Researcher: The target is the chaperone NapD from Desulfobulbaceae: MPIGGAVIAIRPADMETATTQLLALAGVEIHGADQRGNIVAVLETQTCDEMERLLTAINECPLVLHAGLTYLNMEDQLADTVNTRTRPTGEDGAGV

The starting minibinder is: MDFSDMTPEEFAERFGEMMERAVEENARRKAASSEDESGSLTERLRRKLETLYETFFIMFQYYKNSGSSGDANFIAREMIKATERFLRA

Co-folded model of the target and the binder:
């Protein structure tokens, strides 16, 4: 059962609306944000394929500028460790 | 509390230990409530807290390395609040 840490970039003015829409997605927990519209979320899915689909769905939300995994825990499912800090492609919100 | 002078390494040491203690305390409370499956729930809780911490830590590290001490302090305080809310749930 993969558990991922995600940073989801939105415009600060959209915070309440975007949060409501993101919480409607199964497997998304929102735990905080910075002052620049970067939301901290924990994603939990049954499979890695579901994790990829969830991240895609998040990125397809109209209010989401960028979203990406910052941490991925797959200890239940992986013979190989995928313990890399994968930067989100659009990194602006993760402050790279 | 002000974290502007804390290095990312000091942050990791201090809050990583606090996270581990918080998980253990929460697991003991749930075991005391007679849930025999607390070991599996504790491991899931631990994995989520670790994930939450690592995500906040990456943001803290970024802001410290880019000289944005105000943003770094803000995200450290958010991490503490988020952990407290998570453990109360």
């Amino acid at each position: 059962m993969p558990i991922g840490g995600a940073v989801i970039a939105i415009r600060p003015a959209d915070m309440e609306t975007a949060t409501t829409q993101l919480l409607a997605l199964a497997g998304v927990e929102i735990h905080g944000a910075d002052q620049r519209g970067n939301i901290v979320a924990v994603l939990e899915t049954q499979t890695c394929d579901e994790m990829e689909r969830l991240l895609t769905a998040i990125n397809e939300c109209p209010l989401v500028l960028h979203a990406g995994l910052t941490y991925l825990n797959m200890e239940d499912q992986l013979a190989d460790t995928v313990n890399t800090r994968t930067r989100p492609t659009g990194e602006d919100g993760a402050g790279v | 509390m002000d974290f502007s002078d804390m290095t990312p390494e000091e942050f990791a040491e201090r809050f990583g230990e606090m996270m581990e203690r918080a998980v253990e305390e929460n697991a003991r409370r749930k075991a005391a409530s007679s849930e025999d499956e607390s070991g599996s729930l504790t491991e899931r809780l631990r994995r989520k807290l670790e994930t939450l911490y690592e995500t906040f830590f990456i943001m803290f590290q970024y802001y410290k390395n880019s000289g944005s001490s105000g943003d770094a302090n803000f995200i450290a305080r958010e991490m503490i609040k988020a952990t407290e809310r998570f453990l109360r749930a």

Where do they meet?

Modeller: The binder's second and third helices lie across the target's strands. The target offers nonpolar surface at Ile3, Val7, Val40 and Val42, bordered by His31, Asp34, Arg36, Thr70 and Tyr71, with acidic Glu29, Glu44 and Glu75 toward one end. Every structure and outcome here comes from computation, with nothing measured in a lab.

Researcher: I'll give each substitution in the binder against the template, meaning the best design so far. Which way, if any, does Gln61→Arg move binding?

Modeller: Neither way, in the prediction, so the template stays. Neither side chain at this second-helix position keeps in touch with the target, so the added charge has no steady partner. The binder's Thr55 loses contact with target Gly5, at no evident cost.

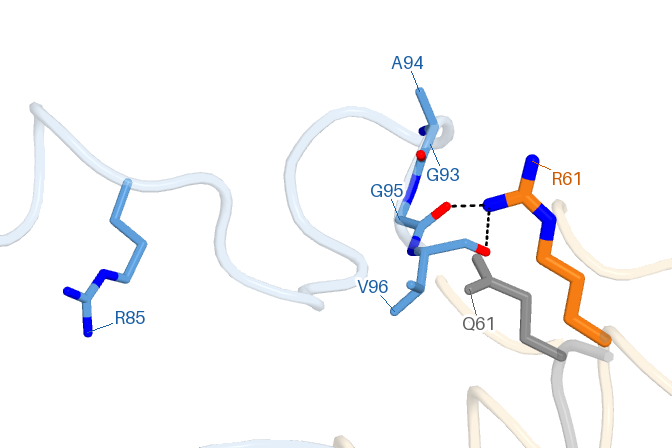
Gln61→Arg near target Arg85 and residues Gly93 to Val96, with the old side chain gray, the new one orange and target residues blue. Dashes in these pictures mark polar contacts in a single prediction; the text goes by what most predictions agree on, which may be fewer bonds.

Researcher: Does Arg44→Leu + Phe74→Val retain, exceed or fall short of the template's binding?

Modeller: It is predicted to exceed it, and becomes the template. Leu44 gives up arginine's salt bridge to target Glu44 and only grazes that region. On the third helix, Val74 meets target Asp34 and Gln35 as phenylalanine did. The binder also gains hydrogen bonds from Tyr63 to target Asn38 and from Glu78 to the backbone of target Ala33. The helices may settle better, but neither substitution can be credited alone.

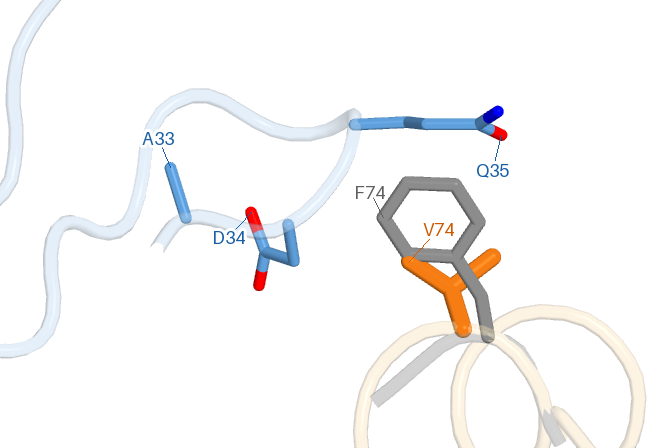
Phe74→Val beside target Ala33, Asp34 and Gln35.

Researcher: Is Met59→Tyr likely to make the binder stickier?

Modeller: No, likely far less sticky. Methionine reaches from the second helix to target Val7 and Val40. Tyrosine keeps Val7 and hydrogen-bonds to target Asn38, but loses Val40. A flexible, nonpolar chain probably fits this patch better than a rigid ring, even one that adds a polar contact.

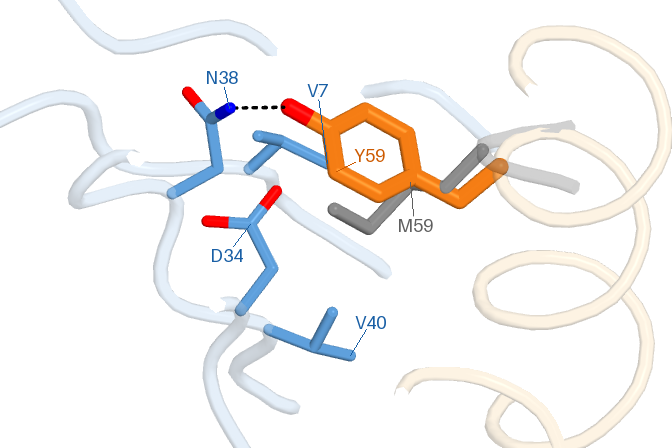
Met59→Tyr among target Val7, Asp34, Asn38 and Val40.

Researcher: What is the net effect of Ile58→Ser?

Modeller: No net effect is predicted, and the template keeps isoleucine. It rests against target Thr70, which the smaller serine hardly reaches. Elsewhere the binder's Ile75 gains contact with target Asp34, while its Glu78 loses the backbone hydrogen bond. The contact at position 58 seems dispensable.

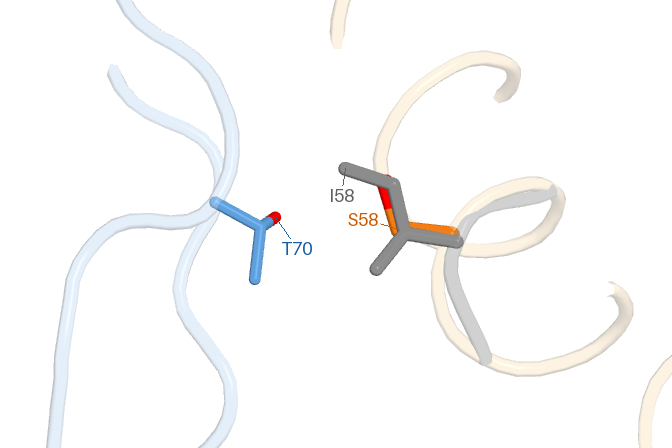
Ile58→Ser next to target Thr70.

Researcher: In what direction would Glu54→Ala move binding?

Modeller: Predicted binding stays put, as does the template. Alanine still touches target Tyr71, as glutamate did, although the binder's Glu50 loses its hydrogen bond to that tyrosine. The carboxylate at position 54 apparently brings little net benefit.

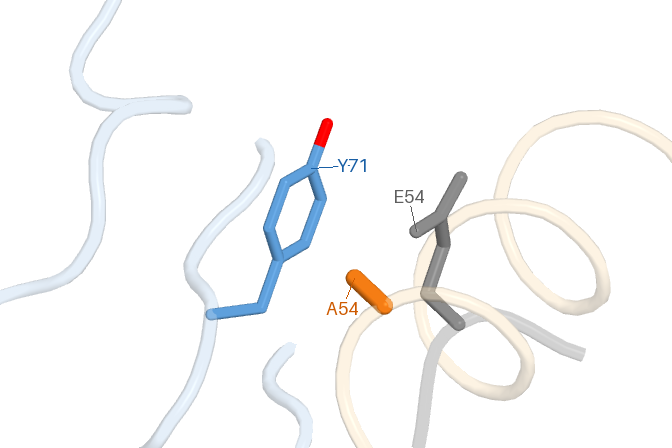
Glu54→Ala against target Tyr71.

Researcher: How does Ile75→Glu compare with the template?

Modeller: It falls far short in the prediction, which yields no trustworthy placement of the binder, so the new contacts are unknown. The isoleucine, on the third helix, only brushes target Asp34. Glutamate might repel that aspartate or upset the packing between the binder's helices.

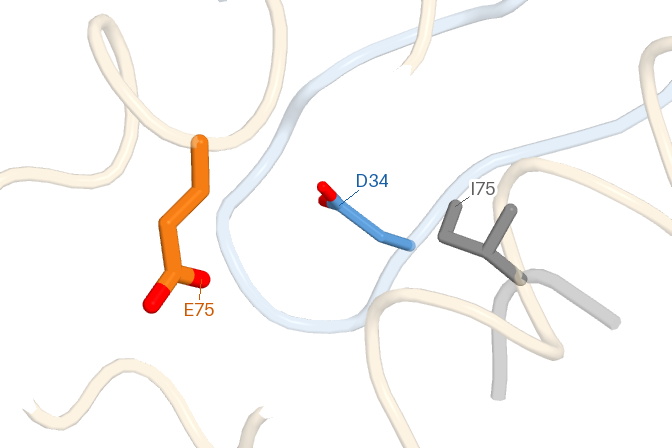
Ile75→Glu near target Asp34, with the mutant laid onto the earlier design's pose.

Researcher: Would Met59→Phe + Arg85→Tyr be stickier?

Modeller: No, it is expected to be less sticky. Phe59 keeps target Val7 and Val40 and adds Asn38. On the third helix, Tyr85 leans on target His31 but lacks arginine's hydrogen bond to its backbone. Either the ring at 59 or the lost bond could be responsible.

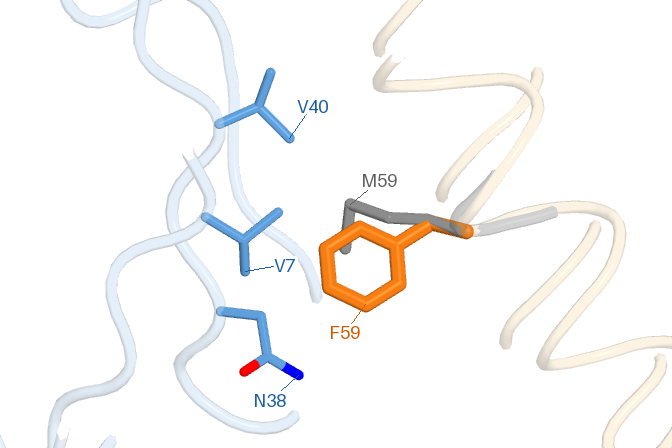
Met59→Phe by target Val7, Asn38 and Val40, with the old binder laid onto the new pose.

Researcher: What does Glu50→Asp do to binding overall?

Modeller: It gives a predicted net loss. Glutamate on the second helix lies against target Tyr71 and hydrogen-bonds to it. Aspartate has the same charge but is a carbon shorter and scarcely touches the ring. Reach seems to matter, perhaps more than the hydrogen bond, which the Glu54→Ala mutant lost without harm.

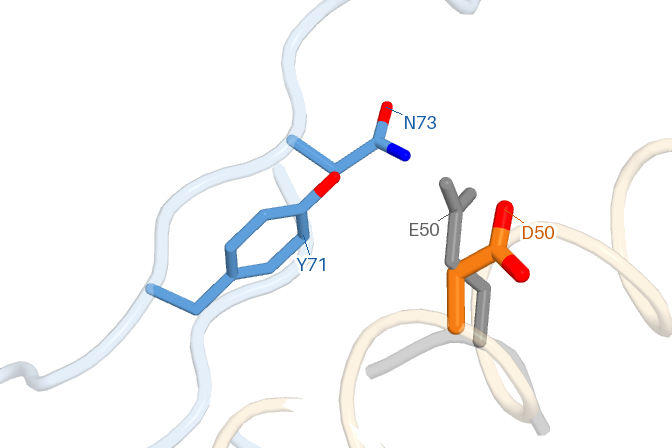
Glu50→Asp near target Tyr71 and Asn73.

Researcher: Which way does Leu52→Trp + Phe86→Glu move things?

Modeller: Predicted binding goes sharply downward. Trp52, on the second helix, touches target His31 and Val42 just as leucine did. Glu86, on the third, largely abandons phenylalanine's contact with His31, and the binder's Glu78 loses its backbone hydrogen bond. Crowding at 52 and lost nonpolar cover at 86 are both plausible, and this mutant cannot separate them.

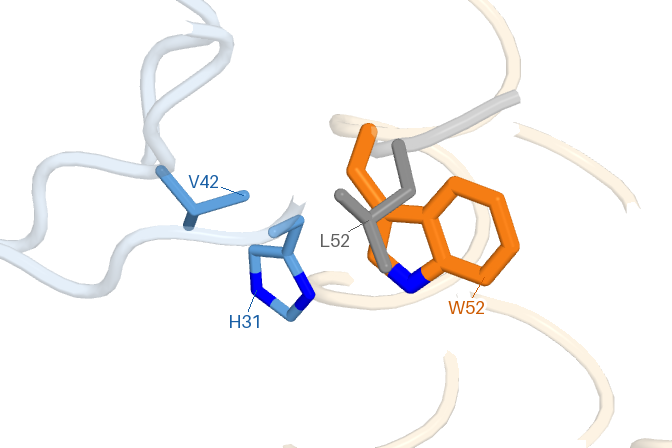
Leu52→Trp by target His31 and Val42, with the old binder laid onto the new pose.

Researcher: Does Arg47→Val + Val74→Gln match the template, beat it or fall short?

Modeller: It is predicted to fall short. Arg47, on the second helix, hydrogen-bonds to the backbone of target Met1 and Asn73 and to the Asn73 side chain. Valine still touches target Ile3 and Asn73, but its side chain cannot make those bonds. Gln74 gains a hydrogen bond to the backbone of target Ala33, while the binder's Glu78 loses its own. I suspect the missing arginine, though both substitutions may contribute.

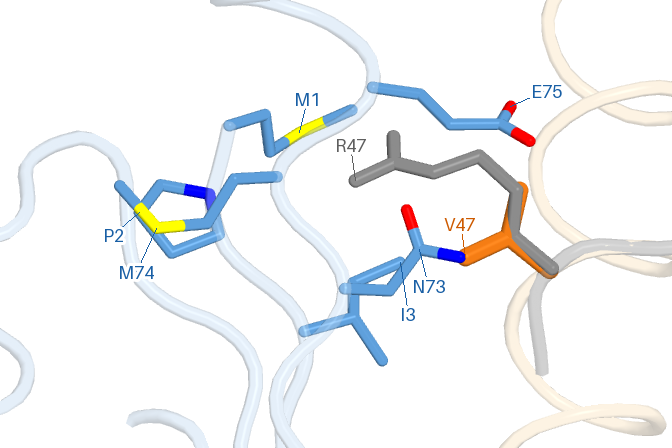
Arg47→Val near target Met1, Ile3, Asn73 and Glu75.

Researcher: Is Glu43→Arg likely to add stickiness?

Modeller: Yes, it is likely stickier, and becomes the template. Direct contacts don't explain it, since neither residue at this second-helix position holds on to the target. In the starting design, however, Glu43 sat near target Glu75, so reversing the charge may suit this acidic region from a distance.

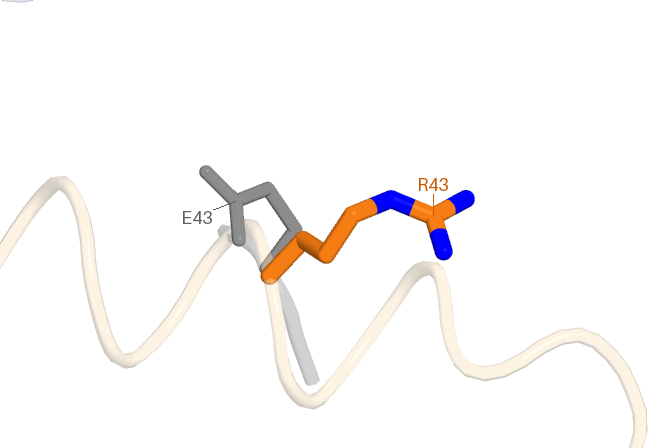
Glu43→Arg, with no target residue close enough to be drawn.

Researcher: What is the net result of Arg47→His?

Modeller: A net loss in predicted binding. Histidine still touches target Ile3, Asn73 and Glu75, and hydrogen-bonds to Glu75. It loses arginine's salt bridge to that glutamate and the hydrogen bonds to target Met1 and Asn73. Together with the valine mutant, this suggests the site prefers a long, positively charged hydrogen-bond donor.

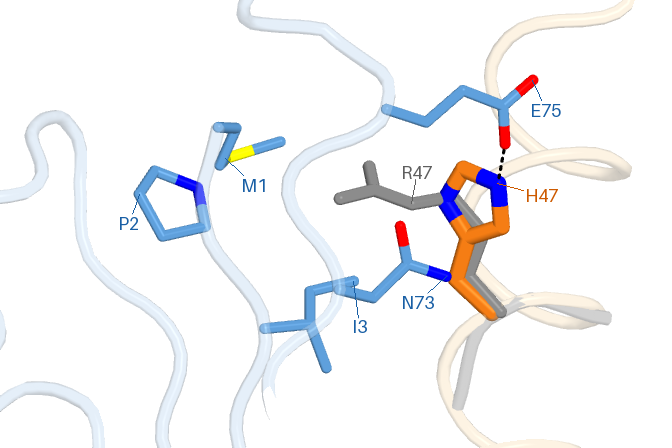
Arg47→His among target Met1, Ile3, Asn73 and Glu75.

Researcher: Where does Thr55→Val take binding?

Modeller: Upward, by prediction, and this mutant is the new template. In the middle of the second helix, threonine touches target Val40 and hydrogen-bonds to target Thr70. Valine replaces the hydroxyl with a methyl, giving up that bond while keeping Val40 and meeting target Gly5. Glycine leaves the strand's surface open, and a nonpolar group probably covers it better than a hydroxyl does.

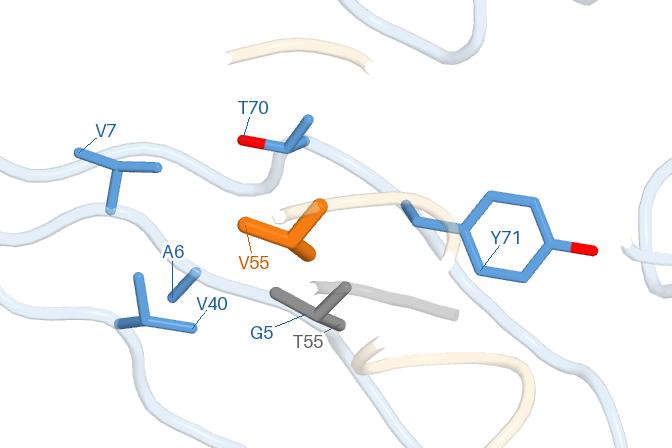
Thr55→Val by target Gly5, Val7, Val40, Thr70 and Tyr71.

Researcher: Does Glu54→Gln retain, exceed or fall short of that binding?

Modeller: It exceeds it in the model, and is carried forward. Both side chains lie against target Tyr71, so the contacts leave the gain unexplained. Alanine also removed the charge, in an earlier template, and made no difference. The benefit may come from shedding the charge while keeping the length.

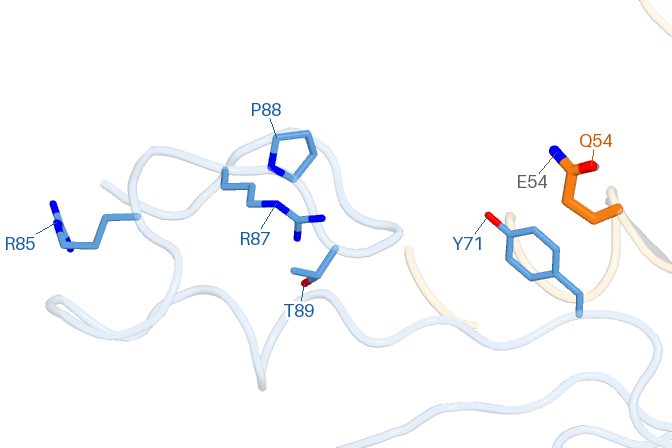
Glu54→Gln with target Tyr71, Arg85, Arg87, Pro88 and Thr89.

Researcher: Should Tyr63→Arg make the binder stickier?

Modeller: No, it is predicted to be much less sticky. This second-helix tyrosine hydrogen-bonds to target Asp34 and Asn38 and lies against Asp34 and Arg36. Arginine loses those bonds and puts its positive charge beside target Arg36 instead of pairing with Asp34. Repulsion probably compounds the lost fit.

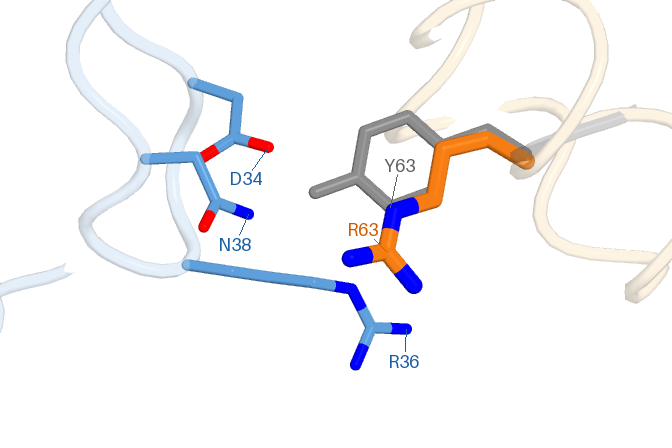
Tyr63→Arg near target Asp34, Arg36 and Asn38, with the old binder laid onto the new pose.

Researcher: What is the net effect of Leu52→Ala + Met59→Phe?

Modeller: A large predicted loss. Ala52 still touches target His31 but no longer reaches Val42. Phe59 keeps target Val40 and trades Asp34 for Val7 and Asn38. The binder's Val55 and Ile58 both lose target Thr70, which suggests the helix shifts. The blame cannot be divided, although every mutant with a ring at 59 has fared worse than its template.

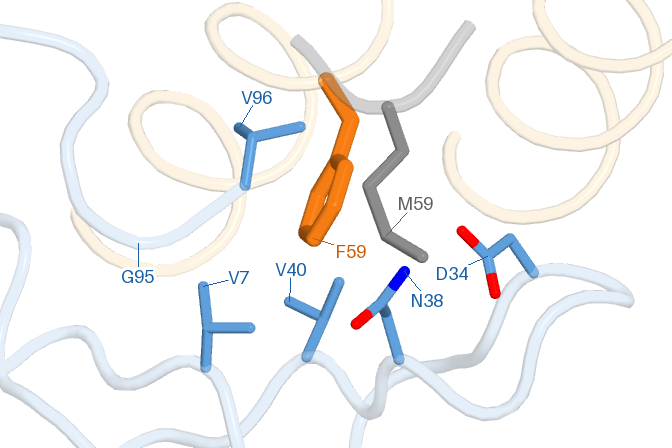
Met59→Phe among target Val7, Asp34, Asn38 and Val40.

Researcher: In what direction does Phe56→Leu + Glu78→Pro move binding?

Modeller: Steeply downward, as modelled. Leu56, on the second helix, keeps phenylalanine's contact with target Val40. Pro78 touches target His31 and Gly32 but loses the hydrogen bond to the Ala33 backbone, and the binder's Asp71 ends up near the like charge of target Asp34. That bond was lost harmlessly with Ile58→Ser, so proline distorting the third helix is a likelier cause, though Leu56 may contribute.

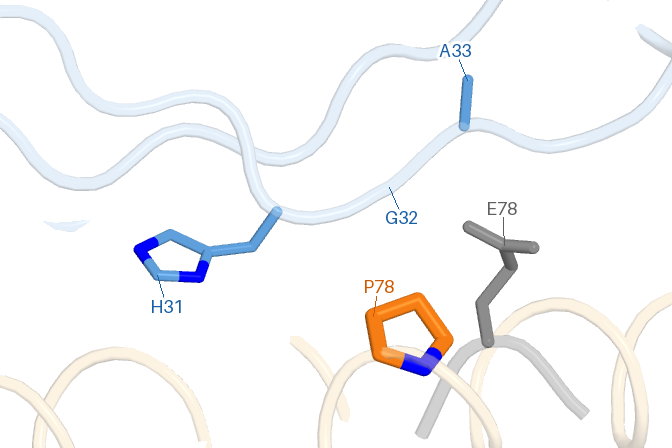
Glu78→Pro beside target His31, Gly32 and Ala33.

Researcher: Which design comes out best overall?

Modeller: The one carrying Glu43→Arg + Arg44→Leu + Glu54→Gln + Thr55→Val + Phe74→Val. Its predicted binding is far better than the starting design's, and its interface is modelled with confidence.

Its sequence is: MDFSDMTPEEFAERFGEMMERAVEENARRKAASSEDESGSLTRLLRRKLETLYQVFFIMFQYYKNSGSSGDANVIAREMIKATERFLRA

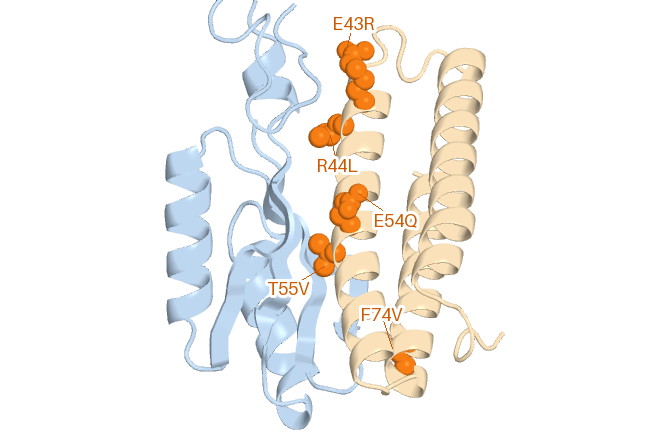
The final complex, with the target pale blue, the binder pale orange and the side chains that differ from the start as orange spheres.

Researcher: So what does this target want from a binder?

Modeller: The predictions favor a helix that lays moderately sized nonpolar side chains across the target's strands. That means binder Val55 over target Gly5 and Val40, and flexible Met59 by Val40. Leu52 and Phe56 complete that surface, and Phe86 covers target His31, though those were changed only in paired substitutions.

Around this centre, the predictions favor polar side chains with enough reach. Binder Arg47 bonds to target Met1 and Asn73 and, in the final design, forms a salt bridge with target Asp76. Arg43 adds positive charge at that acidic end, where Lys48, never varied, pairs with target Glu29 and Glu44. Binder Glu50 and neutral Gln54 suit target Tyr71, while Tyr63 bonds to target Asp34 and Asn38. Binder positions 58 and 61 tolerate the substitutions tried.

The predictions argue against aromatic rings at binder position 59, shorter side chains at 47 or 50, a positive charge at 63 beside target Arg36, glutamate at 75 and, less certainly, proline within the third helix.